Mutational analysis of a minibinder against a Pleocyemata glucuronosyltransferase

Target, glucuronosyltransferase from Pleocyemata (possibly a single domain): MIQCVSLTHRYRTILVQVFASLKQRVLWKWDKDTMDDLPPNVRLGKWLPQQDILGDPRLRLFITHGGLLSTLESMYHGVSVLGIPVFADQQSNMIKVQRDGWGKVLFWDQLTFDNLKNTIDIVMNDKHES

Starting minibinder, 73 residues: SEFMRLLRRFFRIKRRIRRGGPTPALMRELFEVEQEIMDIIAEASGGIPFPIFFLLDPDEDLSEEEFWARILN

Modelled complex:
Amino acid sequence: MIQCVSLTHRYRTILVQVFASLKQRVLWKWDKDTMDDLPPNVRLGKWLPQQDILGDPRLRLFITHGGLLSTLESMYHGVSVLGIPVFADQQSNMIKVQRDGWGKVLFWDQLTFDNLKNTIDIVMNDKHES
Amino acid sequence: SEFMRLLRRFFRIKRRIRRGGPTPALMRELFEVEQEIMDIIAEASGGIPFPIFFLLDPDEDLSEEEFWARILN
Repeated sequence: MIQCVSLTHRYRTILVQVFASLKQRVLWKWDKDTMDDLPPNVRLGKWLPQQDILGDPRLRLFITHGGLLSTLESMYHGVSVLGIPVFADQQSNMIKVQRDGWGKVLFWDQLTFDNLKNTIDIVMNDKHES
Repeated sequence: SEFMRLLRRFFRIKRRIRRGGPTPALMRELFEVEQEIMDIIAEASGGIPFPIFFLLDPDEDLSEEEFWARILN
């Protein structure tokens, strides 16, 4: 059985508030027109060169749904991952990633400002311990 | 529906990978189908995009425009 997860206005608000608190610059894949009230450190992009970004030495964290290709690409580039699964095998991929020390997993229905912010801090500050 | 058709295709590709191992063609097809499914989910949620974010350290030597030009170029 496939579980579908819908993003809501509340979870978008949590994301924006957490990102605004970061000193990092955030690139958000966004395929609609615009988003109101973006923090100055957040930029939207519809067509993102994911492979080039994953290879950029400034990249601290890749936040993704946890699809197979995305997790393999992040492992290839040695990039820490935070997964927020949506459907299918994404959850199991991220559980394996977390078990192996490459990242963390959070779930949409449990997402709060605090757990997202704390998890981001943990994953970005972990040395390459894998 | 289109969503259900894509889901069936997604799981068919997963079965092929499980049985015969991944190939570049299968991985590319899986990625494309996954992207289409995620686009439908994003549209159904009122346009909130799929959660793909990159967190990058700023470069003190670059202006904001120069920084983004290098990343998005």

All structures here are computed, and every binding outcome is a prediction drawn from them, not a measurement.

Step 1. Binder isoleucine 48 to phenylalanine and tryptophan 68 to phenylalanine give a form predicted to perform better than the starting design. In a loop, Ile48 only grazes target Thr8, whereas Phe48 packs against target Thr8, Tyr11 and Trp108. In helix 3, Phe68 keeps the tryptophan's contacts with target Arg25, Val26, Leu27 and Arg43 and adds Asn41 and Val42. Either ring may contribute. This variant becomes the parent, the design on which further mutations are made.

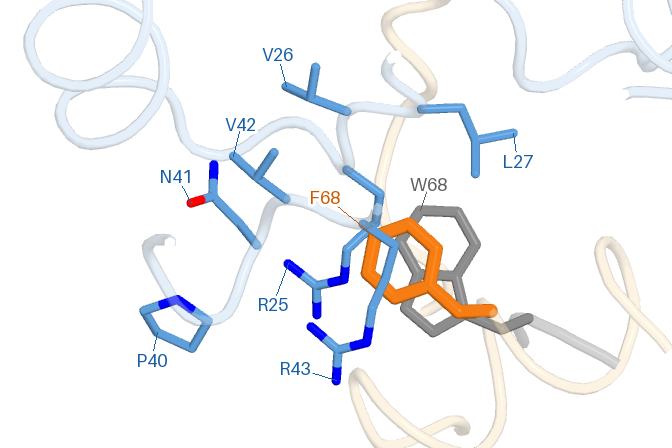
Tryptophan 68 to phenylalanine beside target Arg25, Leu27 and Arg43, with the old side chain gray, the new one orange and target residues blue. Dashes in these pictures mark polar contacts in a single prediction; the text follows the consensus of the predictions, so the two can differ.

Step 2. With glutamate 34 to aspartate in helix 2, the binder is expected to hold the target more loosely than the parent does. Glu34 packs on target Phe87, near the like charge of Asp89. Asp34 keeps the Phe87 contact and hydrogen-bonds to target His65 and Gln90. These apparently favorable contacts do not explain the decline. The parent is retained.

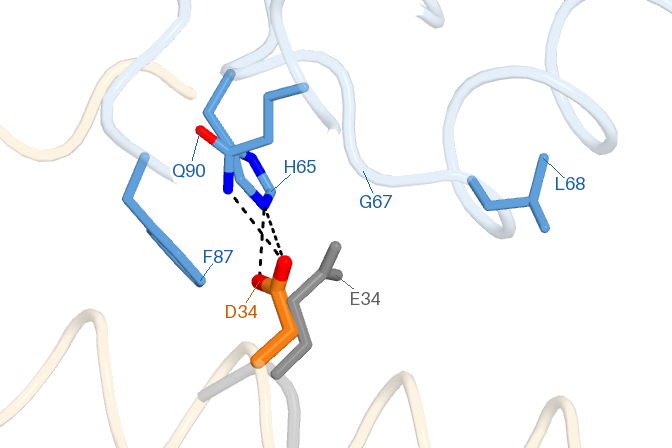
Glutamate 34 to aspartate, with target His65, Phe87 and Gln90.

Step 3. Phenylalanine 68 to leucine in the binder strongly disfavors predicted binding. Leu68 still reaches target Leu27 and Arg43 but gives up Arg25, Val26, Asn41 and Val42. Hydrophobicity alone seems insufficient: this surface probably needs the breadth of an aromatic ring, which both tryptophan and phenylalanine supply. Phe68 stays.

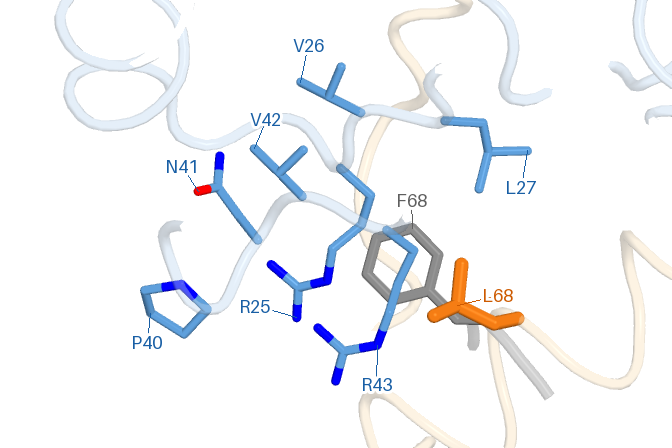
Phenylalanine 68 to leucine, with target Arg25 to Leu27 and Asn41 to Arg43.

Step 4. The variant with glutamate 34 to tyrosine and leucine 55 to methionine is modelled as a far worse binder than the parent. Tyr34 loses target Phe87, as does binder Leu7. In the binder's strand, Met55 keeps its backbone hydrogen bonds to target Arg60 and Leu61 but trades packing on Val26 and Ile63 for Met124. Either site could be responsible, and neither mutation is kept.

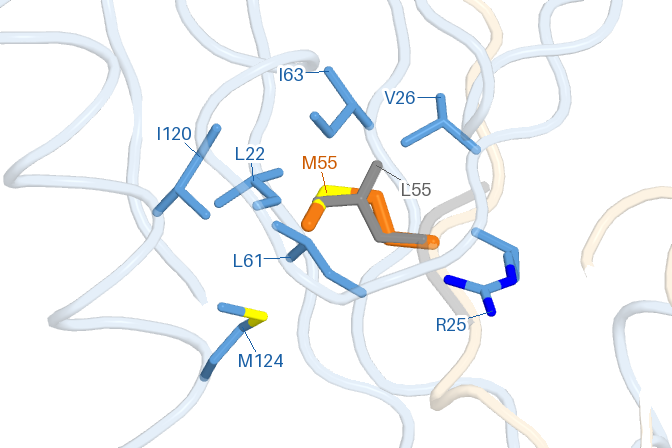
Leucine 55 to methionine, with target Leu22, Val26, Ile63 and Met124.

Step 5. On changing binder phenylalanine 54 to glutamine, glutamate 64 to histidine and isoleucine 71 to tryptophan, predicted affinity worsens. Gln54 keeps the strand's backbone bond to target Leu27 but loses side-chain packing on Leu27, Leu48, Gln50 and Leu54. In helix 3, His64 replaces a salt bridge to target Arg25 with a hydrogen bond, while Trp71 extends to target Pro49, Asp52 and Asp56. Placing an amide in a largely hydrophobic pocket is a plausible cost, though untested alone. The parent stands.

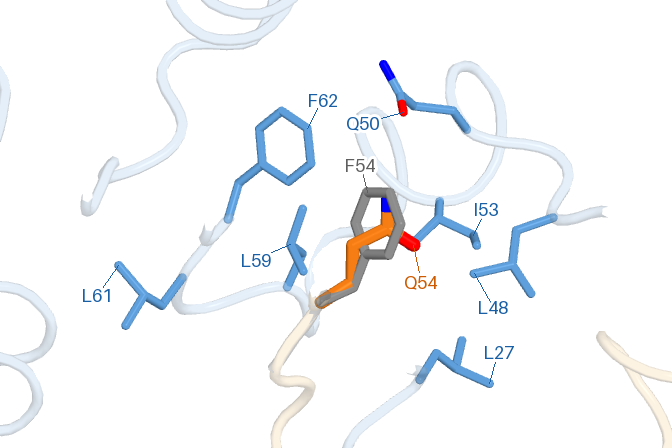
Phenylalanine 54 to glutamine, with target Leu27, Leu48, Ile53 and Phe62.

Step 6. For binder leucine 56 to glutamine with glutamate 64 to glycine, computed affinity is much lower than the parent's. Leu56 bonds to the backbone of target Arg25 and packs on Leu27, Asp56, Arg58 and Leu59. Gln56 instead bonds to the backbone of target Arg58 and rests on Arg60, suggesting that the strand's end is displaced. Gly64 forfeits the salt bridge to target Arg25 and may also weaken its helix. Both are dropped.

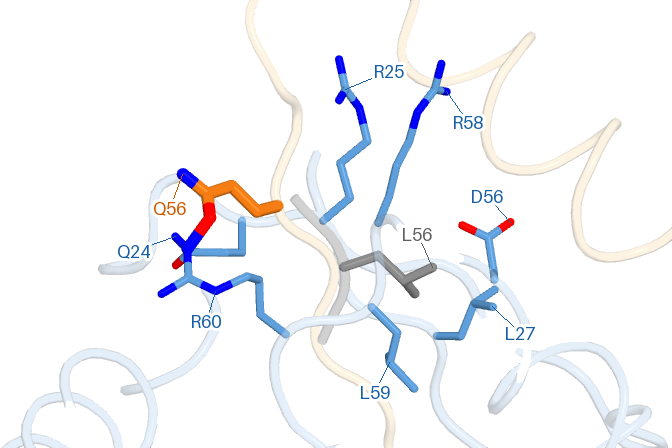
Leucine 56 to glutamine, with target Arg25, Leu27, Arg58 and Arg60.

Step 7. The binder carrying lysine 14 to leucine, methionine 38 to glutamate and glutamate 64 to glutamine is predicted to perform worse than the parent. Leu14, in helix 1, touches target Leu72 but cannot form the lysine's salt bridge to Asp89. Glu38, in helix 2, abandons the methionine's packing on target His65, Val86 and Phe87. Gln64 exchanges the salt bridge to target Arg25 for a hydrogen bond to the Asn41 backbone. Any of these losses could matter, and the parent is unchanged.

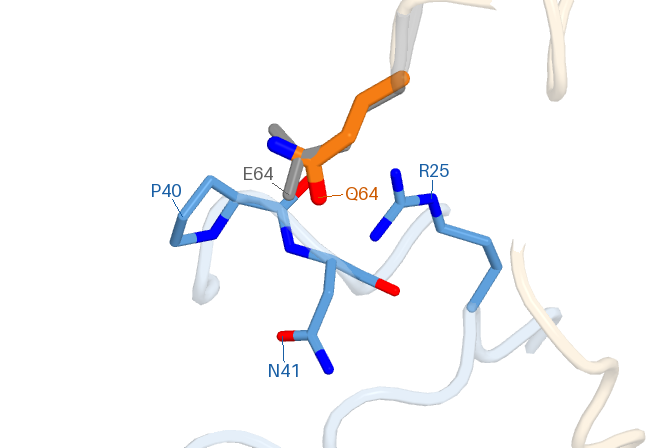
Glutamate 64 to glutamine, with target Arg25, Pro40 and Asn41.

Step 8. With leucine 30 to phenylalanine, leucine 55 to phenylalanine and leucine 56 to arginine, the binder is expected to bind far more loosely. Phe30 retains target Leu68, but the pose shifts. Phe55 leaves the pocket around target Leu22, Leu61 and Ile120 and takes over the Arg25 backbone bond formerly made by binder Leu56. Arg56 lies against target Arg58 and Arg60, both of like charge. The strand appears to slip out of register, perhaps through excess bulk at 55 or charge at 56. None is adopted.

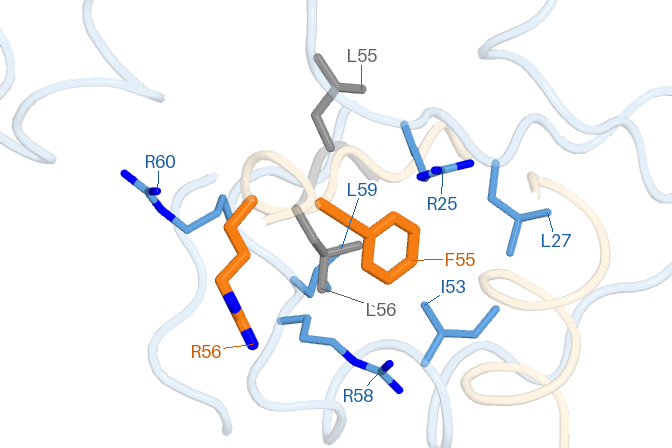
Leucine 55 to phenylalanine and leucine 56 to arginine near target Arg25, Leu27, Arg58 and Arg60, with the old binder superposed on the new pose.

Step 9. Together, glutamate 34 to alanine and isoleucine 37 to valine in binder helix 2 strongly disfavor modelled binding. Both original residues pack on target Phe87, and neither shorter replacement keeps a stable contact. Binder Leu7 also loses that ring, and binder Met27 loses target Leu69. Enclosing Phe87 may therefore help seat both helices. The parent is kept.

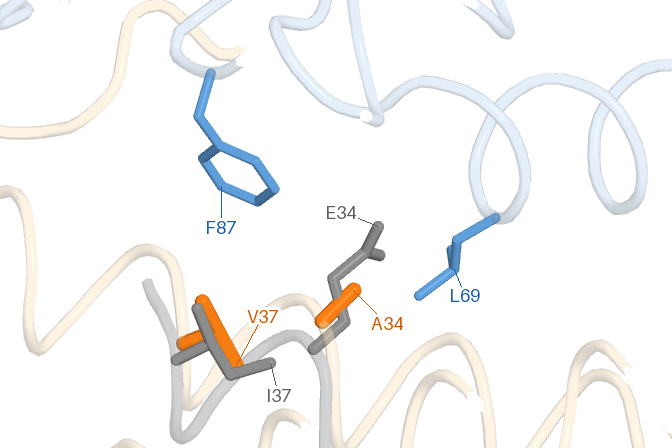
Glutamate 34 to alanine and isoleucine 37 to valine near target Leu69 and Phe87, with the old binder superposed on the new pose.

Step 10. The variant with methionine 27 to isoleucine, phenylalanine 50 to valine and leucine 56 to isoleucine is predicted to be about as good a binder as the parent. Ile27 keeps target Leu69. Val50 loses target Val86 and Trp108, although binder Pro49 picks up the latter. Ile56 preserves the backbone bond to target Arg25 and packing on Leu27 and Leu59, unlike glutamine or arginine, consistent with a need for an aliphatic residue here. The set is not carried forward.

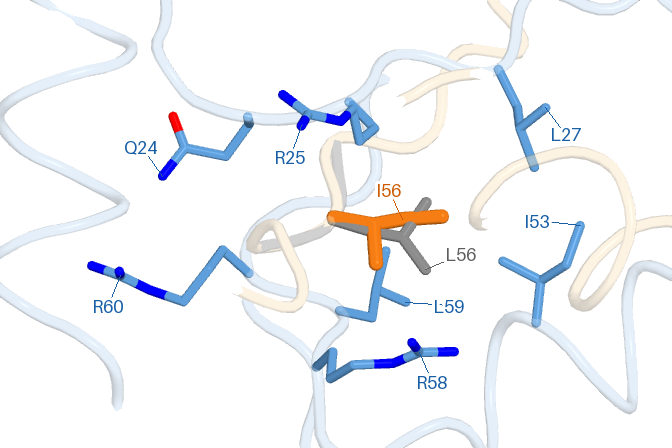
Leucine 56 to isoleucine, with target Arg25, Leu27, Arg58 and Leu59.

Step 11. After binder phenylalanine 31 to histidine, isoleucine 52 to threonine and leucine 55 to isoleucine, predicted affinity improves. His31 packs on target Leu69 as phenylalanine does. Thr52 keeps the backbone bond to target Lys29 and contact with Thr64, exchanging packing on Lys29 and Phe62 for His65. Ile55 occupies much the same pocket as leucine, without target Val26. Beta-branched residues suit extended backbones, but the contacts single out no cause. All three enter the parent.

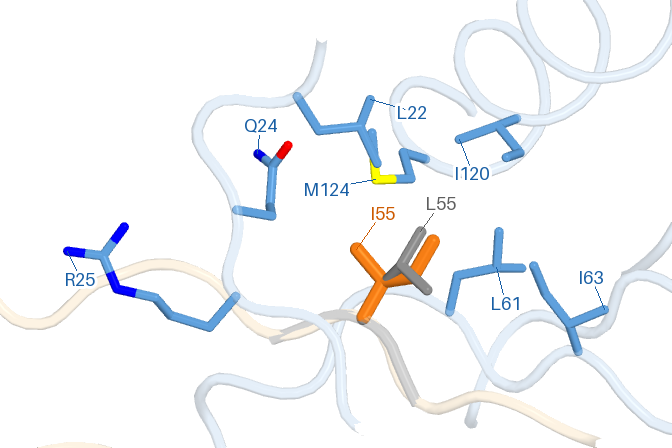
Leucine 55 to isoleucine, with target Leu22, Leu61, Ile63 and Ile120.

Step 12. For methionine 27 to leucine in binder helix 2, computed affinity is higher than the parent's. In this parent Met27 packs on target Leu68 and Leu69; the leucine keeps both and adds Leu72. Its branched, less flexible side chain probably fits this leucine-rich patch more closely. The gain belongs to this lone mutation, which joins the parent.

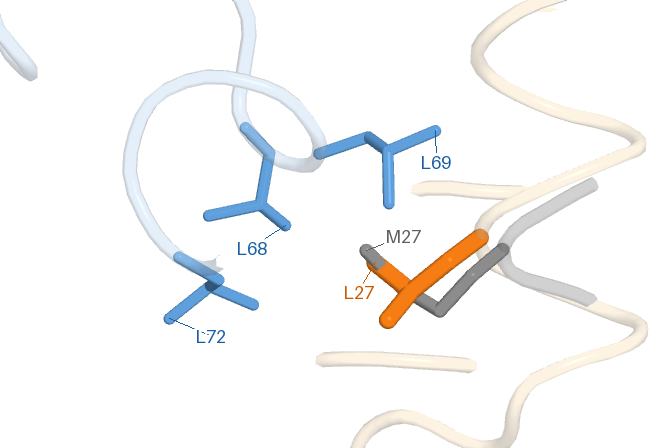
Methionine 27 to leucine, with target Leu68, Leu69 and Leu72.

Step 13. The binder with serine 45 to asparagine and aspartate 57 to asparagine is predicted to perform on a par with the parent. Position 45, in helix 2, loses only a glancing contact with target Thr8. Just past the strand, Asn57 keeps hydrogen bonds to target Gln24 and the Arg58 backbone, and replaces the salt bridge to Arg60 with a hydrogen bond. The parent remains.

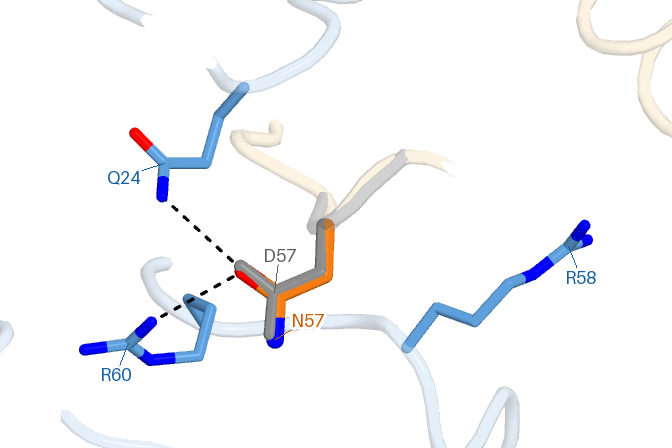
Aspartate 57 to asparagine, with target Gln24, Arg58 and Arg60.

Step 14. With phenylalanine 10 to glutamine and phenylalanine 48 to methionine, the binder is expected to hold the target far more loosely. Phe10, in helix 1, packs on target Ala88 and Asp89, whereas Gln10 merely brushes Ala88. Met48 loses target Thr8, Tyr11 and Trp108, and binder contacts with target Phe87 and Leu68 also thin out. One or both rings probably anchor this side of the interface, and both are retained.

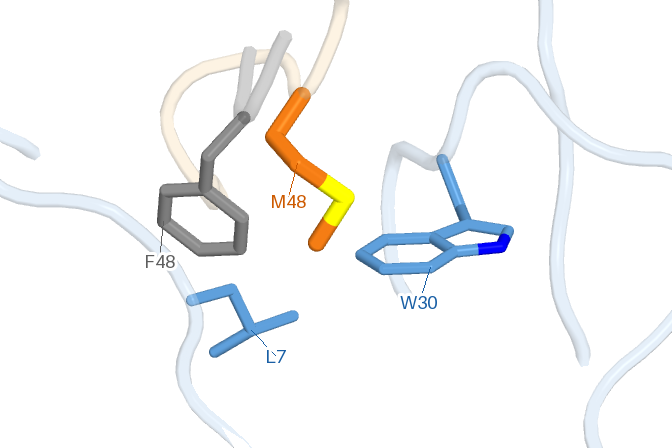
Phenylalanine 48 to methionine near target Leu7 and Trp30, with the old binder superposed on the new pose.

Step 15. Binder threonine 23 to arginine, alanine 25 to serine and aspartate 57 to asparagine have a roughly neutral influence on predicted binding. Positions 23 and 25, around the start of helix 2, make no lasting target contact before or after. Asn57 again hydrogen-bonds to target Arg60 in place of the salt bridge. None is kept.

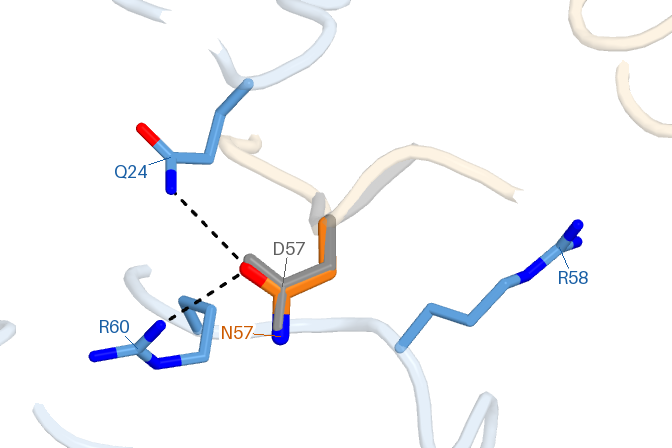
Aspartate 57 to asparagine beside target Gln24, Arg58 and Arg60.

Step 16. The variant with glutamine 35 to glutamate and arginine 70 to serine is modelled as about as good a binder as the parent. Neither original residue engages the target steadily. Glu35 grazes target Lys29, and Ser70, in helix 3, hydrogen-bonds to target Arg58, while binder Glu64 loses its salt bridge to target Arg25. These changes may cancel or simply be minor. The parent stands.

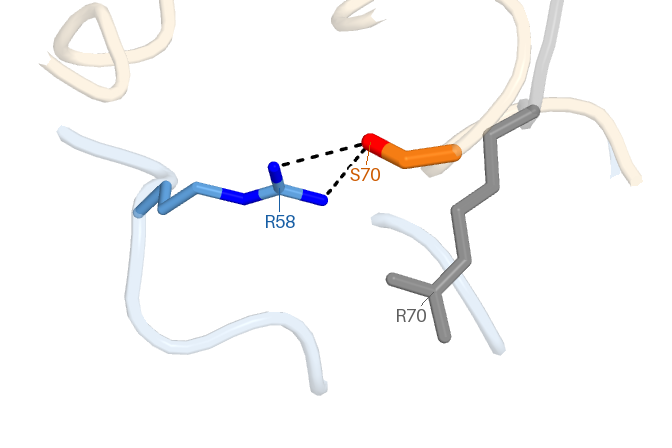
Arginine 70 to serine, with target Arg58.

Step 17. With binder aspartate 57 to asparagine alone, predicted affinity is maintained. Asn57 keeps its bonds to target Gln24 and the Arg58 backbone and still packs on Arg60, this time with no salt bridge or hydrogen bond to it. The charge at 57 thus appears dispensable, but removing it brings no gain, and Asp57 stays.

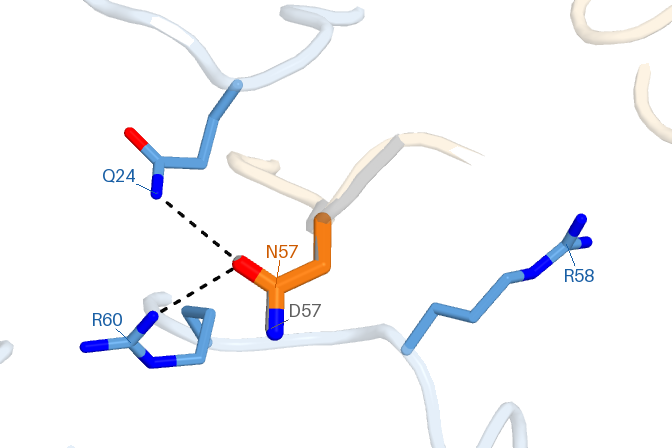
Aspartate 57 to asparagine, shown with target Gln24, Arg58 and Arg60.

Step 18. For binder aspartate 57 to asparagine with arginine 70 to serine, computed affinity is similar to the parent's. Asn57 hydrogen-bonds to target Arg60 but no longer to Gln24. Ser70 again bonds to target Arg58, and the salt bridge from binder Glu64 to target Arg25 again lapses. This polar edge seems to tolerate rearrangement, and the parent is retained.

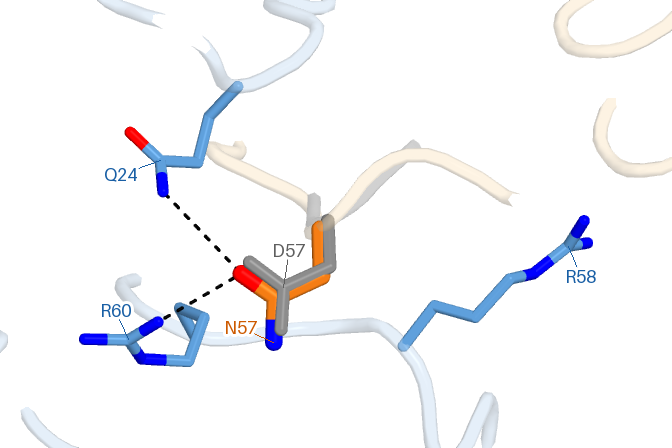
Aspartate 57 to asparagine near target Gln24, Arg58 and Arg60.

The best design is that of step 12, which has a confidently modelled interface and is predicted to bind far better than the starting design. It carries Leu27, His31, Phe48, Thr52, Ile55 and Phe68.

Final minibinder: SEFMRLLRRFFRIKRRIRRGGPTPALLRELHEVEQEIMDIIAEASGGFPFPTFFILDPDEDLSEEEFFARILN

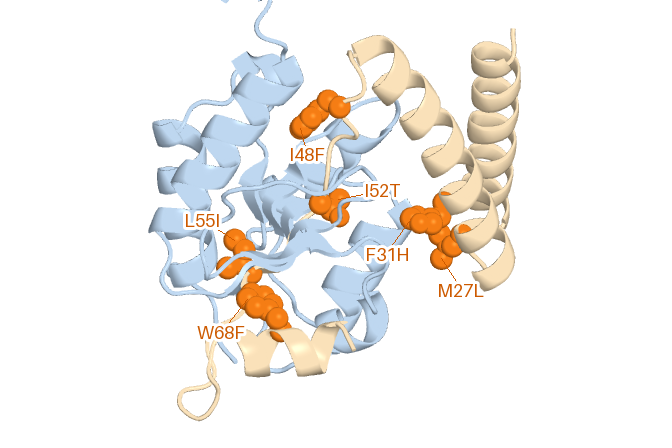
The final complex, with the target pale blue, the binder pale orange and side chains that differ from the start as orange spheres.

The predictions favor a binder whose residues 52 to 57 pair through the backbone with target Arg25 to Lys29 on one side and Arg58 to Ile63 on the other. Along this stretch they favor hydrophobic side chains: phenylalanine at 53 and 54, isoleucine or leucine at 55, and leucine or isoleucine at 56. Variants with glutamine at 54, methionine or phenylalanine at 55, or glutamine or arginine at 56 all fare worse, though always alongside other mutations.

Around the strand, the models favor an aromatic ring at binder position 68 over target Arg25 to Leu27 and Asn41 to Arg43, and leucine at binder position 27 against target Leu68, Leu69 and Leu72; single mutations support both. Combined mutations also argue for keeping binder Phe48 against target Tyr11 and Trp108, binder Phe10 against target Ala88, and binder Glu34, Ile37 and Met38 around target Phe87. No replacement at 34 helps, even one that adds hydrogen bonds.

Polar exchanges at binder positions 57 and 70 change predicted binding little. What the predictions chiefly disfavor is shrinking the aromatic anchors, uncovering target Phe87 or disturbing the register of the strand.